# Antibody substitutions against a bacterial DUF6883 domain-containing protein

Target sequence: MKLPGRDRAFVPERKLTAYLLSLSHPVGRAKARFFHRFGFDASNTDLLRDELLALALARHADVARTEHTAYGTKYVVDGSLSTPSGDEVVVRTVWMIEKSEPDARRFVTAYPA

Starting Fv, with heavy (H:) and light (L:) chains each numbered sequentially and target residues left unprefixed: VH: QVQLVQSGAEVKKPGSSVKVSCKASGGSIRKLVISWVRQAPGQGLEWMGWINPKHGTTNYAQKFQGRVIITADESSNTAYMELNSLKSEDTAVYYCAKKQKIPSKYAGIINTDALDIWGQGTMVTVSS VL: DIVLTQTPLSLPVSLGDQASISCRSSQSVLDDYGDNFLHWYLQKPGQSPKLLIYKASNRYSGVPDRFSGSGSGTDFTLKISRVEAEDLGVYFCSQALLNRPTTFGAGTKLELK

Predicted starting complex, target first:
Amino acid sequence: MKLPGRDRAFVPERKLTAYLLSLSHPVGRAKARFFHRFGFDASNTDLLRDELLALALARHADVARTEHTAYGTKYVVDGSLSTPSGDEVVVRTVWMIEKSEPDARRFVTAYPA
Amino acid sequence: QVQLVQSGAEVKKPGSSVKVSCKASGGSIRKLVISWVRQAPGQGLEWMGWINPKHGTTNYAQKFQGRVIITADESSNTAYMELNSLKSEDTAVYYCAKKQKIPSKYAGIINTDALDIWGQGTMVTVSS
Amino acid sequence: DIVLTQTPLSLPVSLGDQASISCRSSQSVLDDYGDNFLHWYLQKPGQSPKLLIYKASNRYSGVPDRFSGSGSGTDFTLKISRVEAEDLGVYFCSQALLNRPTTFGAGTKLELK
Repeated sequence: MKLPGRDRAFVPERKLTAYLLSLSHPVGRAKARFFHRFGFDASNTDLLRDELLALALARHADVARTEHTAYGTKYVVDGSLSTPSGDEVVVRTVWMIEKSEPDARRFVTAYPA
Repeated sequence: QVQLVQSGAEVKKPGSSVKVSCKASGGSIRKLVISWVRQAPGQGLEWMGWINPKHGTTNYAQKFQGRVIITADESSNTAYMELNSLKSEDTAVYYCAKKQKIPSKYAGIINTDALDIWGQGTMVTVSS
Repeated sequence: DIVLTQTPLSLPVSLGDQASISCRSSQSVLDDYGDNFLHWYLQKPGQSPKLLIYKASNRYSGVPDRFSGSGSGTDFTLKISRVEAEDLGVYFCSQALLNRPTTFGAGTKLELK
């Protein structure tokens, strides 16, 4: 099973700049250290966005877990990112289909699998 | 196994530019990170920068920032290092080398940042 | 930049001797995952450098087991248990992480007495 409607996936810029790549964010800073180690930072957020979108579209990226919440459905997709450092890292990504926005597949978070 | 073959020796005048090529075989350059390292006669090794061709990302040593341009051409499977505004102190052997990749127990496949495969070197002589 | 200090700069030996070469880093090269990004190369006269040891203690493919690396953080040692003629040349240590400039030690010339 693939992420439903994965061609409509998107990654909010603030999710990258204010959370996933923020070394000062109280929840996200451990994730930010991981991504910074592999060459993602505020100067190249388009690379991380593009890699996350490519992961969602990958032929072998199956949904590992589905979580139903009051706000909608979360989909966990494991896959590989190609990094600016030239590494191939395996990450767990989380995508959301909100009940209020059923056409959108919004990136929630990513972390080492 | 990947091999890296560099262009031939060059003699240059001060103020000119040189562009050294590094052709990969036995694998796609898109899957490599190529570093450039130089060695002046009788001296040690000096890192200049690297490129990841997949993303076109580069990282340059501060000493060479503004003078060095590292590029890659996937269609010819070749990386290039261009050094501008040459001076006599730029006389050196210029090497390309690729970063070693290994499986990681914490991530997929990572660089150790060690340079495991080196080109044969290109002598660039800068003199009047 | 991280400075690597190699000692000695010249190491005269007889064949069959044990040799020991030190590399001291001005800052720790230990990453968050417990890996030391400190590597050793041999450059024989007229040749490109060749990788011997990566991440402080791992022998590269084809490197004889008489070569060993040890150390952590800032202090590292390369040992050759029984020097052979093919081991003569200049030994360099290096450190590199994506977000830091790559640096090399000045080299240690292993030569016959």

All structures and outcomes here were computed, and none was confirmed by experiment.

## The heavy-chain loops and CDR-L1

The first mutant carried H:H55->Y. This CDR-H2 histidine had rested against L47, S82 and T83, hydrogen-bonding to E51 and the T83 backbone. The substitution severely compromised predicted affinity. No reliable complex emerged, suggesting that tyrosine was too long for this partly polar niche.

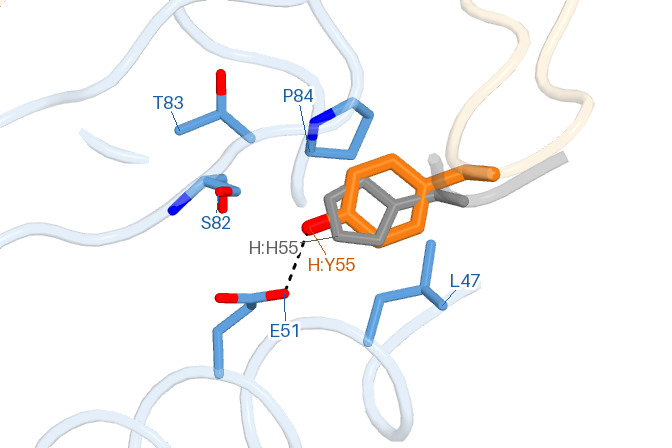
H:H55->Y beside L47, E51 and S82 to P84, with the old side chain gray, the new one orange and target residues blue. Throughout, dashed lines are the polar contacts of just the one model drawn; the text goes by what most predictions agree on, which may be fewer bonds.

H:G108->N and H:I110->T came together in CDR-H3, where the glycine had grazed E88, V89 and V90 and the isoleucine had leaned on F38 and D87. Following these substitutions, modelled binding was impaired. H:N108 hydrogen-bonded to S80, but H:T110 only brushed D87, so lost hydrophobic cover over F38 may have contributed.

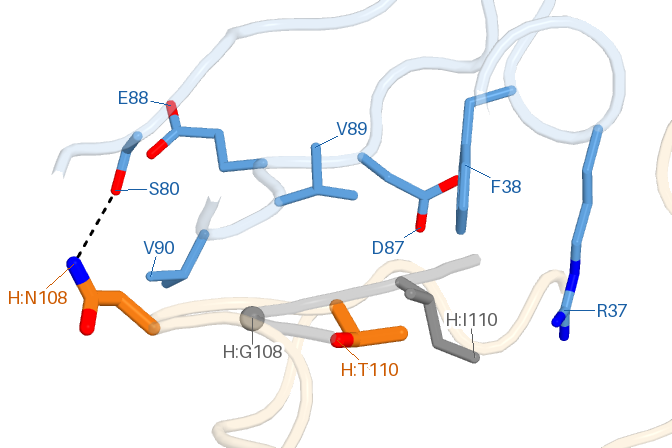
H:G108->N and H:I110->T with F38, S80 and D87 to V90.

H:N52->D replaced an asparagine hydrogen-bonded to the backbone of T83 and P84. Predicted binding suffered badly, and the binder could not be placed with certainty. A carboxylate would probably be unwelcome facing backbone carbonyls.

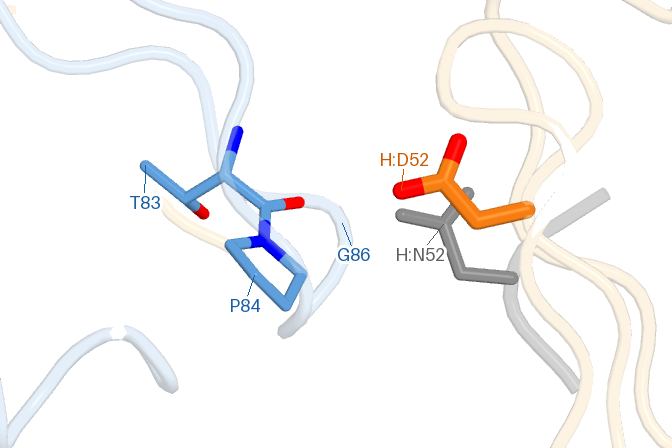
H:N52->D with T83, P84 and G86.

H:K101->N and L:D31->E altered a lysine bonded to the G86 backbone and an aspartate salt-bridged to R37. The pair left the Fv a far weaker predicted binder, with no dependable pose. Asparagine may have fallen short or glutamate overreached.

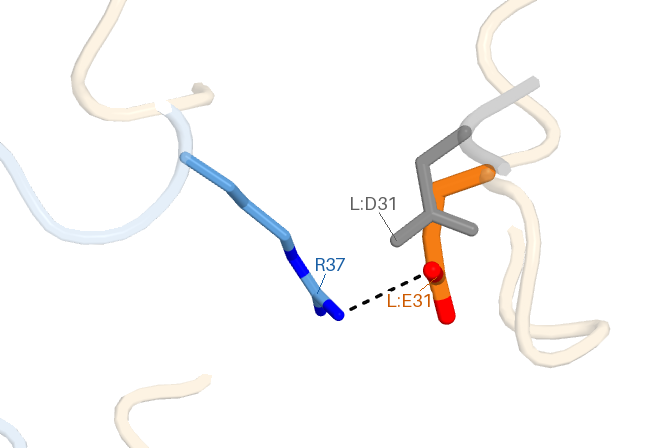
L:D31->E with R37.

H:N52->Q with L:D31->A revisited the bonds to T83 and P84 and the bridge to R37. The computed effect on binding was strongly detrimental, and the docking was uncertain. Alanine could not form the bridge, though the longer amide may also have fitted poorly.

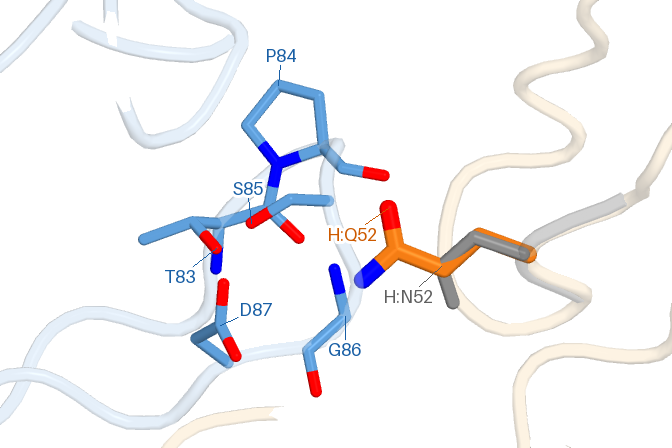
H:N52->Q, laid onto the earlier design's pose, with T83 to D87.

H:N52->F put an aromatic ring in place of that same backbone-bonded asparagine. The variant showed improved predicted binding and became the running best. The ring lay against G86, whose lack of a side chain presumably let it approach closely. H:K31 gained a salt bridge to E88, while H:H55 exchanged its hydrogen bonds to E51 and the T83 backbone for packing against E51 and a bond to the S82 backbone.

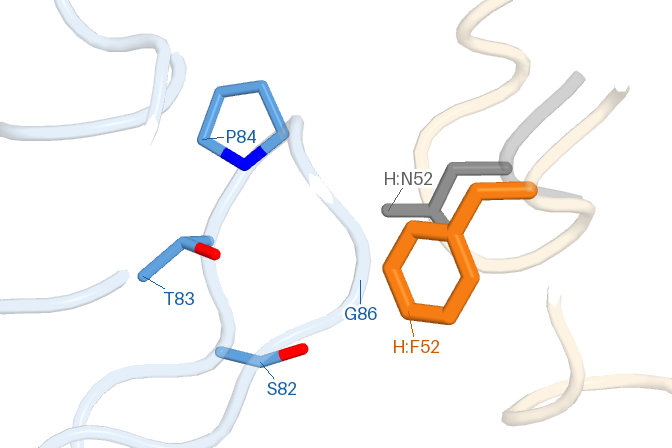
H:N52->F with S82, T83, P84 and G86.

## Around E51 and R37

H:K54->H was paired with L:Y33->R. In the running best, the lysine bridged to E51 and touched S82, and the tyrosine lay against R37. Together the substitutions sharply lowered predicted affinity. The histidine made only a hydrogen bond to E51, and the arginine put positive charge beside R37. Either could have outweighed a new bridge from L:D32 to R37.

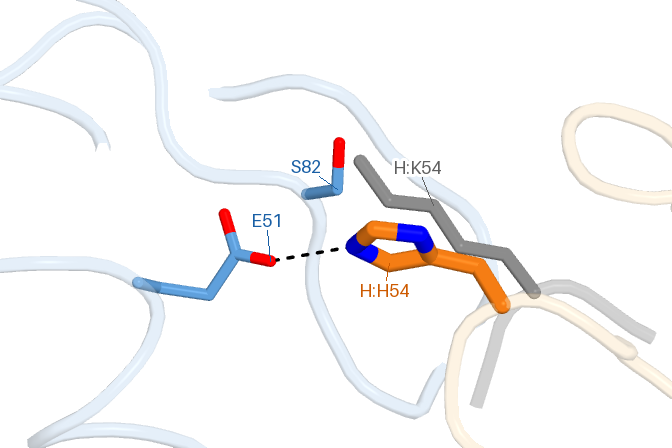
H:K54->H with E51 and S82.

H:K54->R with L:Y33->F changed the same partners of E51 and R37 more conservatively. The modelled complex showed greatly impaired binding. Yet the arginine kept the bridge and hydrogen-bonded to S82, and the phenylalanine still met R37. Although the bridge from H:K31 to E88 disappeared, the contacts did not readily explain so large a drop.

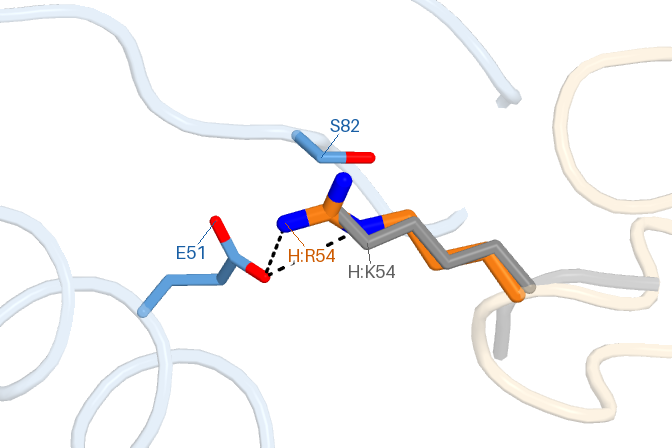
H:K54->R with E51 and S82.

## The target surface from S85 to V90

H:N111->F removed an asparagine hydrogen-bonded to D87 and the backbone of S85 and G86. Binding was predicted to suffer heavily, and no convincing arrangement was found. A nonpolar ring probably left the D87 carboxylate without a suitable partner.

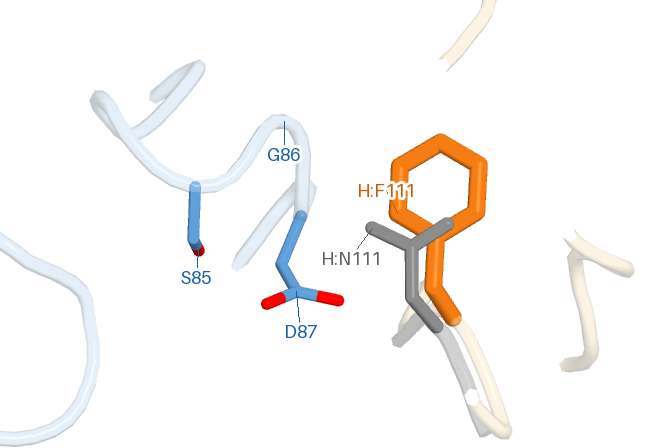
H:N111->F with S85, G86 and D87.

H:N111->R replaced that asparagine alongside H:D113->G, at a position without steady target contact. These made a stronger predicted binder, the new running best. The arginine bridged to D87, while the glycine made no lasting contact. H:K101 replaced H:K31 as the partner of E88, and H:W50 and H:H55 settled against S85 and P84, respectively. H:I109 lost its backbone bond to E88, and H:I110 left F38. Better charge matching with this acidic stretch was plausible, but neither substitution was tested alone.

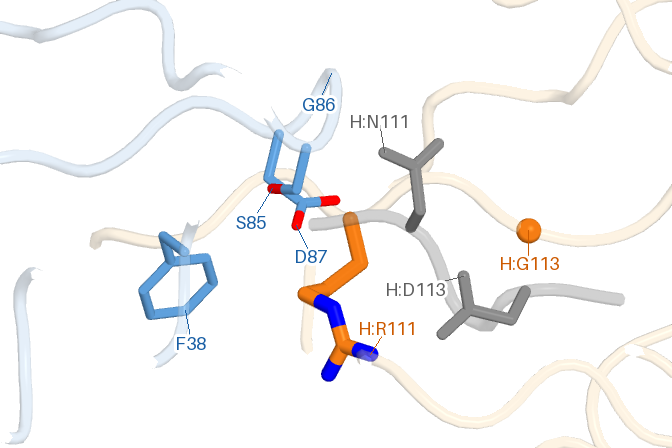
H:N111->R and H:D113->G with F38 and S85 to D87.

Next came H:Y106->H, at another position without steady contact, and L:L98->S, whose CDR-L3 leucine had touched R37 and F38. The effect on computed binding was favorable, and both were carried into the running best. The serine hydrogen-bonded to D87 and the histidine remained unengaged, while H:H55 lost contacts at S82 and T83 and H:I109 left V89. A further donor for D87 may have helped, though the credit belonged to the pair.

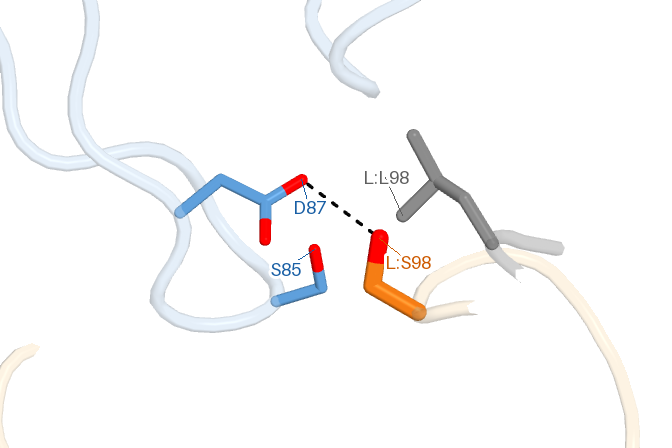
L:L98->S, with the old binder laid onto the new pose, beside S85 and D87.

H:G108->Y added bulk to a glycine that now paired backbone to backbone with V90. The variant showed much reduced predicted binding and no trustworthy pose. Such close main-chain pairing probably left little room for a ring.

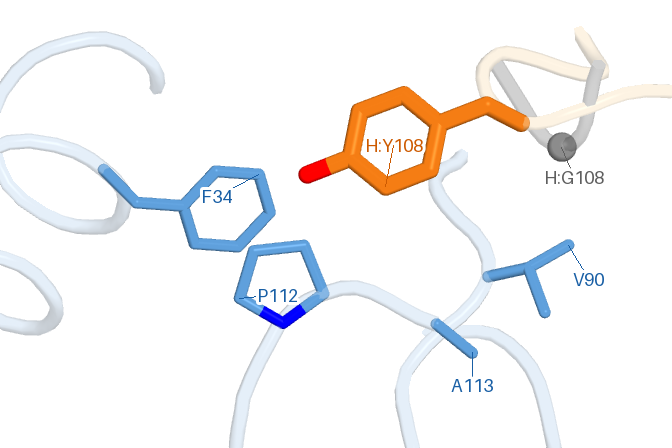
H:G108->Y with target residues F34, V90, P112 and A113.

H:K101->A truncated the lysine that engaged both the G86 backbone and E88. Introduced alone, it gave a severely compromised predicted affinity. The binding mode became uncertain, and together with the earlier asparagine mutant this suggested that the lysine's reach and charge mattered.

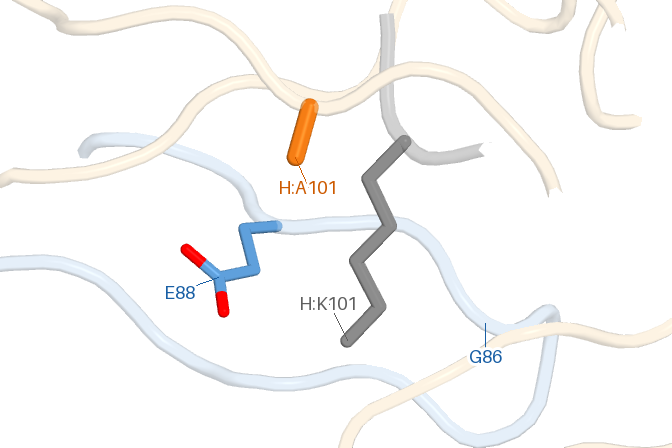
H:K101->A with G86 and E88.

## The F38 helix and neighboring contacts

L:Y33->M replaced a tyrosine that by now hydrogen-bonded to R37 and rested on F38. Modelled binding was essentially unchanged, and the tyrosine stayed. Methionine preserved the F38 contact, while CDR-H2 gained interactions with S82 and E51. Hydrophobic cover appeared sufficient here without the hydroxyl.

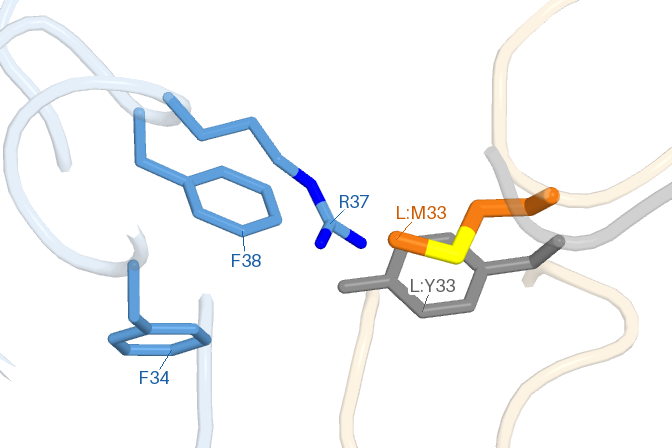
L:Y33->M with F34, R37 and F38.

H:F52->N restored the original residue where the ring had covered G86. Predicted binding was about the same, so phenylalanine was retained. The asparagine regained its bonds to the T83 and P84 backbone, and H:H55 bonded to S82, while H:K101 lost its bond to G86. The ring's earlier advantage apparently depended on the surrounding residues.

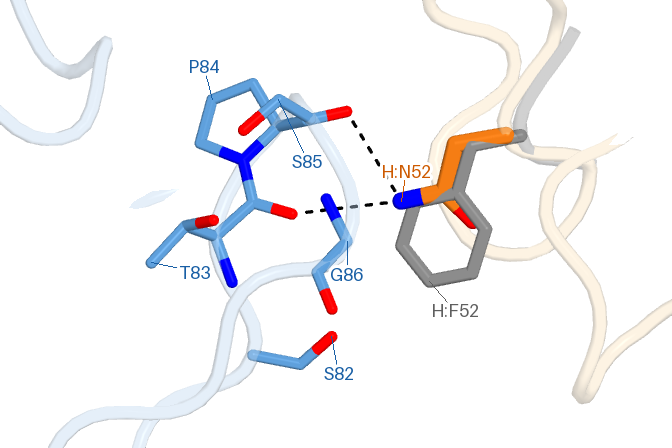
H:F52->N with S82 to G86.

H:R111->K shortened the arginine that touched F38 and bridged to D87. It left an equally good predicted binder, and the running best kept arginine. The lysine lay against D87 without a salt bridge, suggesting that a long, positive side chain nearby was enough.

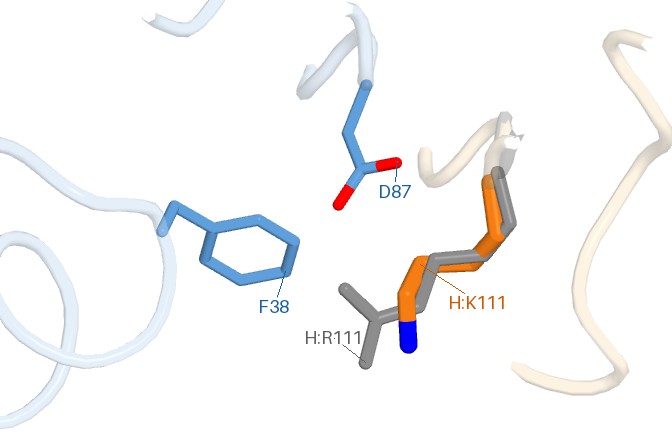
H:R111->K with F38 and D87.

H:G108->V, at the glycine paired with V90, was combined with L:F37->M, at a position lacking steady target contact. Their computed effect on binding was strongly detrimental, and neither was kept. Valine preserved the backbone bond and touched V90, methionine stayed unengaged, and H:R111 lost F38. Every mutant replacing this glycine had fared worse, hinting at a need for its small size or flexibility, although the methionine could also have disturbed the binder.

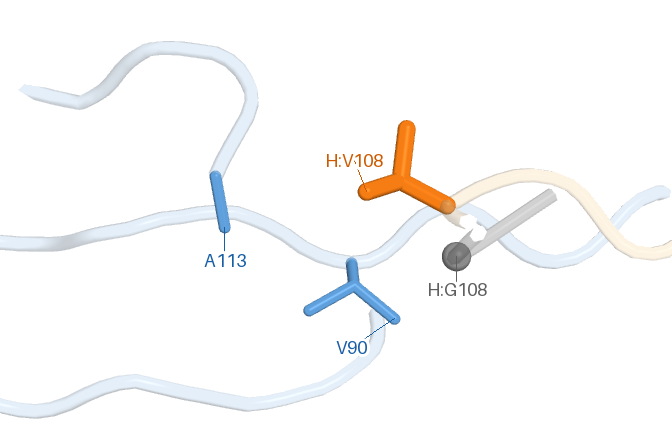
H:G108->V with target residues V90 and A113.

## What the target asks of a binder

The best design carried H:N52->F, H:Y106->H, H:N111->R, H:D113->G and L:L98->S. It was predicted to bind far better than the starting Fv, with a confidently modelled interface.

Its sequence was: VH: QVQLVQSGAEVKKPGSSVKVSCKASGGSIRKLVISWVRQAPGQGLEWMGWIFPKHGTTNYAQKFQGRVIITADESSNTAYMELNSLKSEDTAVYYCAKKQKIPSKHAGIIRTGALDIWGQGTMVTVSS VL: DIVLTQTPLSLPVSLGDQASISCRSSQSVLDDYGDNFLHWYLQKPGQSPKLLIYKASNRYSGVPDRFSGSGSGTDFTLKISRVEAEDLGVYFCSQALSNRPTTFGAGTKLELK

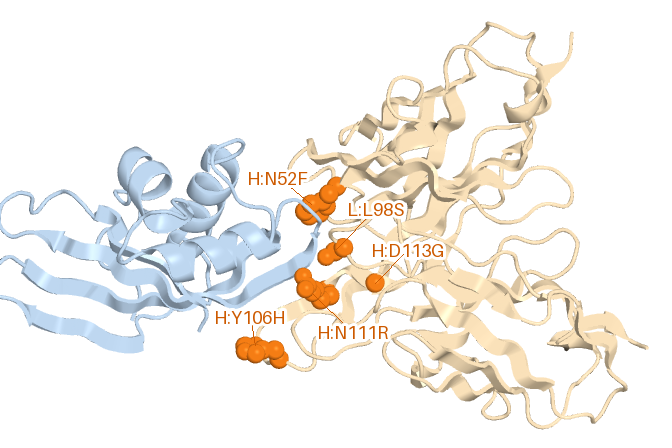
The whole final complex, with the target pale blue, the binder pale orange and side chains differing from the start as orange spheres.

The predictions favored positive charges and hydrogen-bond donors facing G86, D87 and E88: lysine at H:101, arginine or lysine at H:111 and, as part of a paired change, serine at L:98. CDR-H3 also paired with the target backbone through H:I110 at E88 and H:G108 at V90, where glycine was preferred.

Across E51 and the S82 to G86 stretch, the models favored histidine at H:55, phenylalanine or asparagine at H:52 and, on evidence from double mutants only, lysine at H:54. On the helix, R37 was met by an acidic CDR-L1, through L:D32 in the final model, while F38 accepted tyrosine or methionine at L:33.

The predictions argued against aspartate at H:52, truncation of H:K101 and large aromatic replacements at H:55, H:108 or H:111. Less directly, they also discouraged changing L:D31 or placing positive charge beside R37.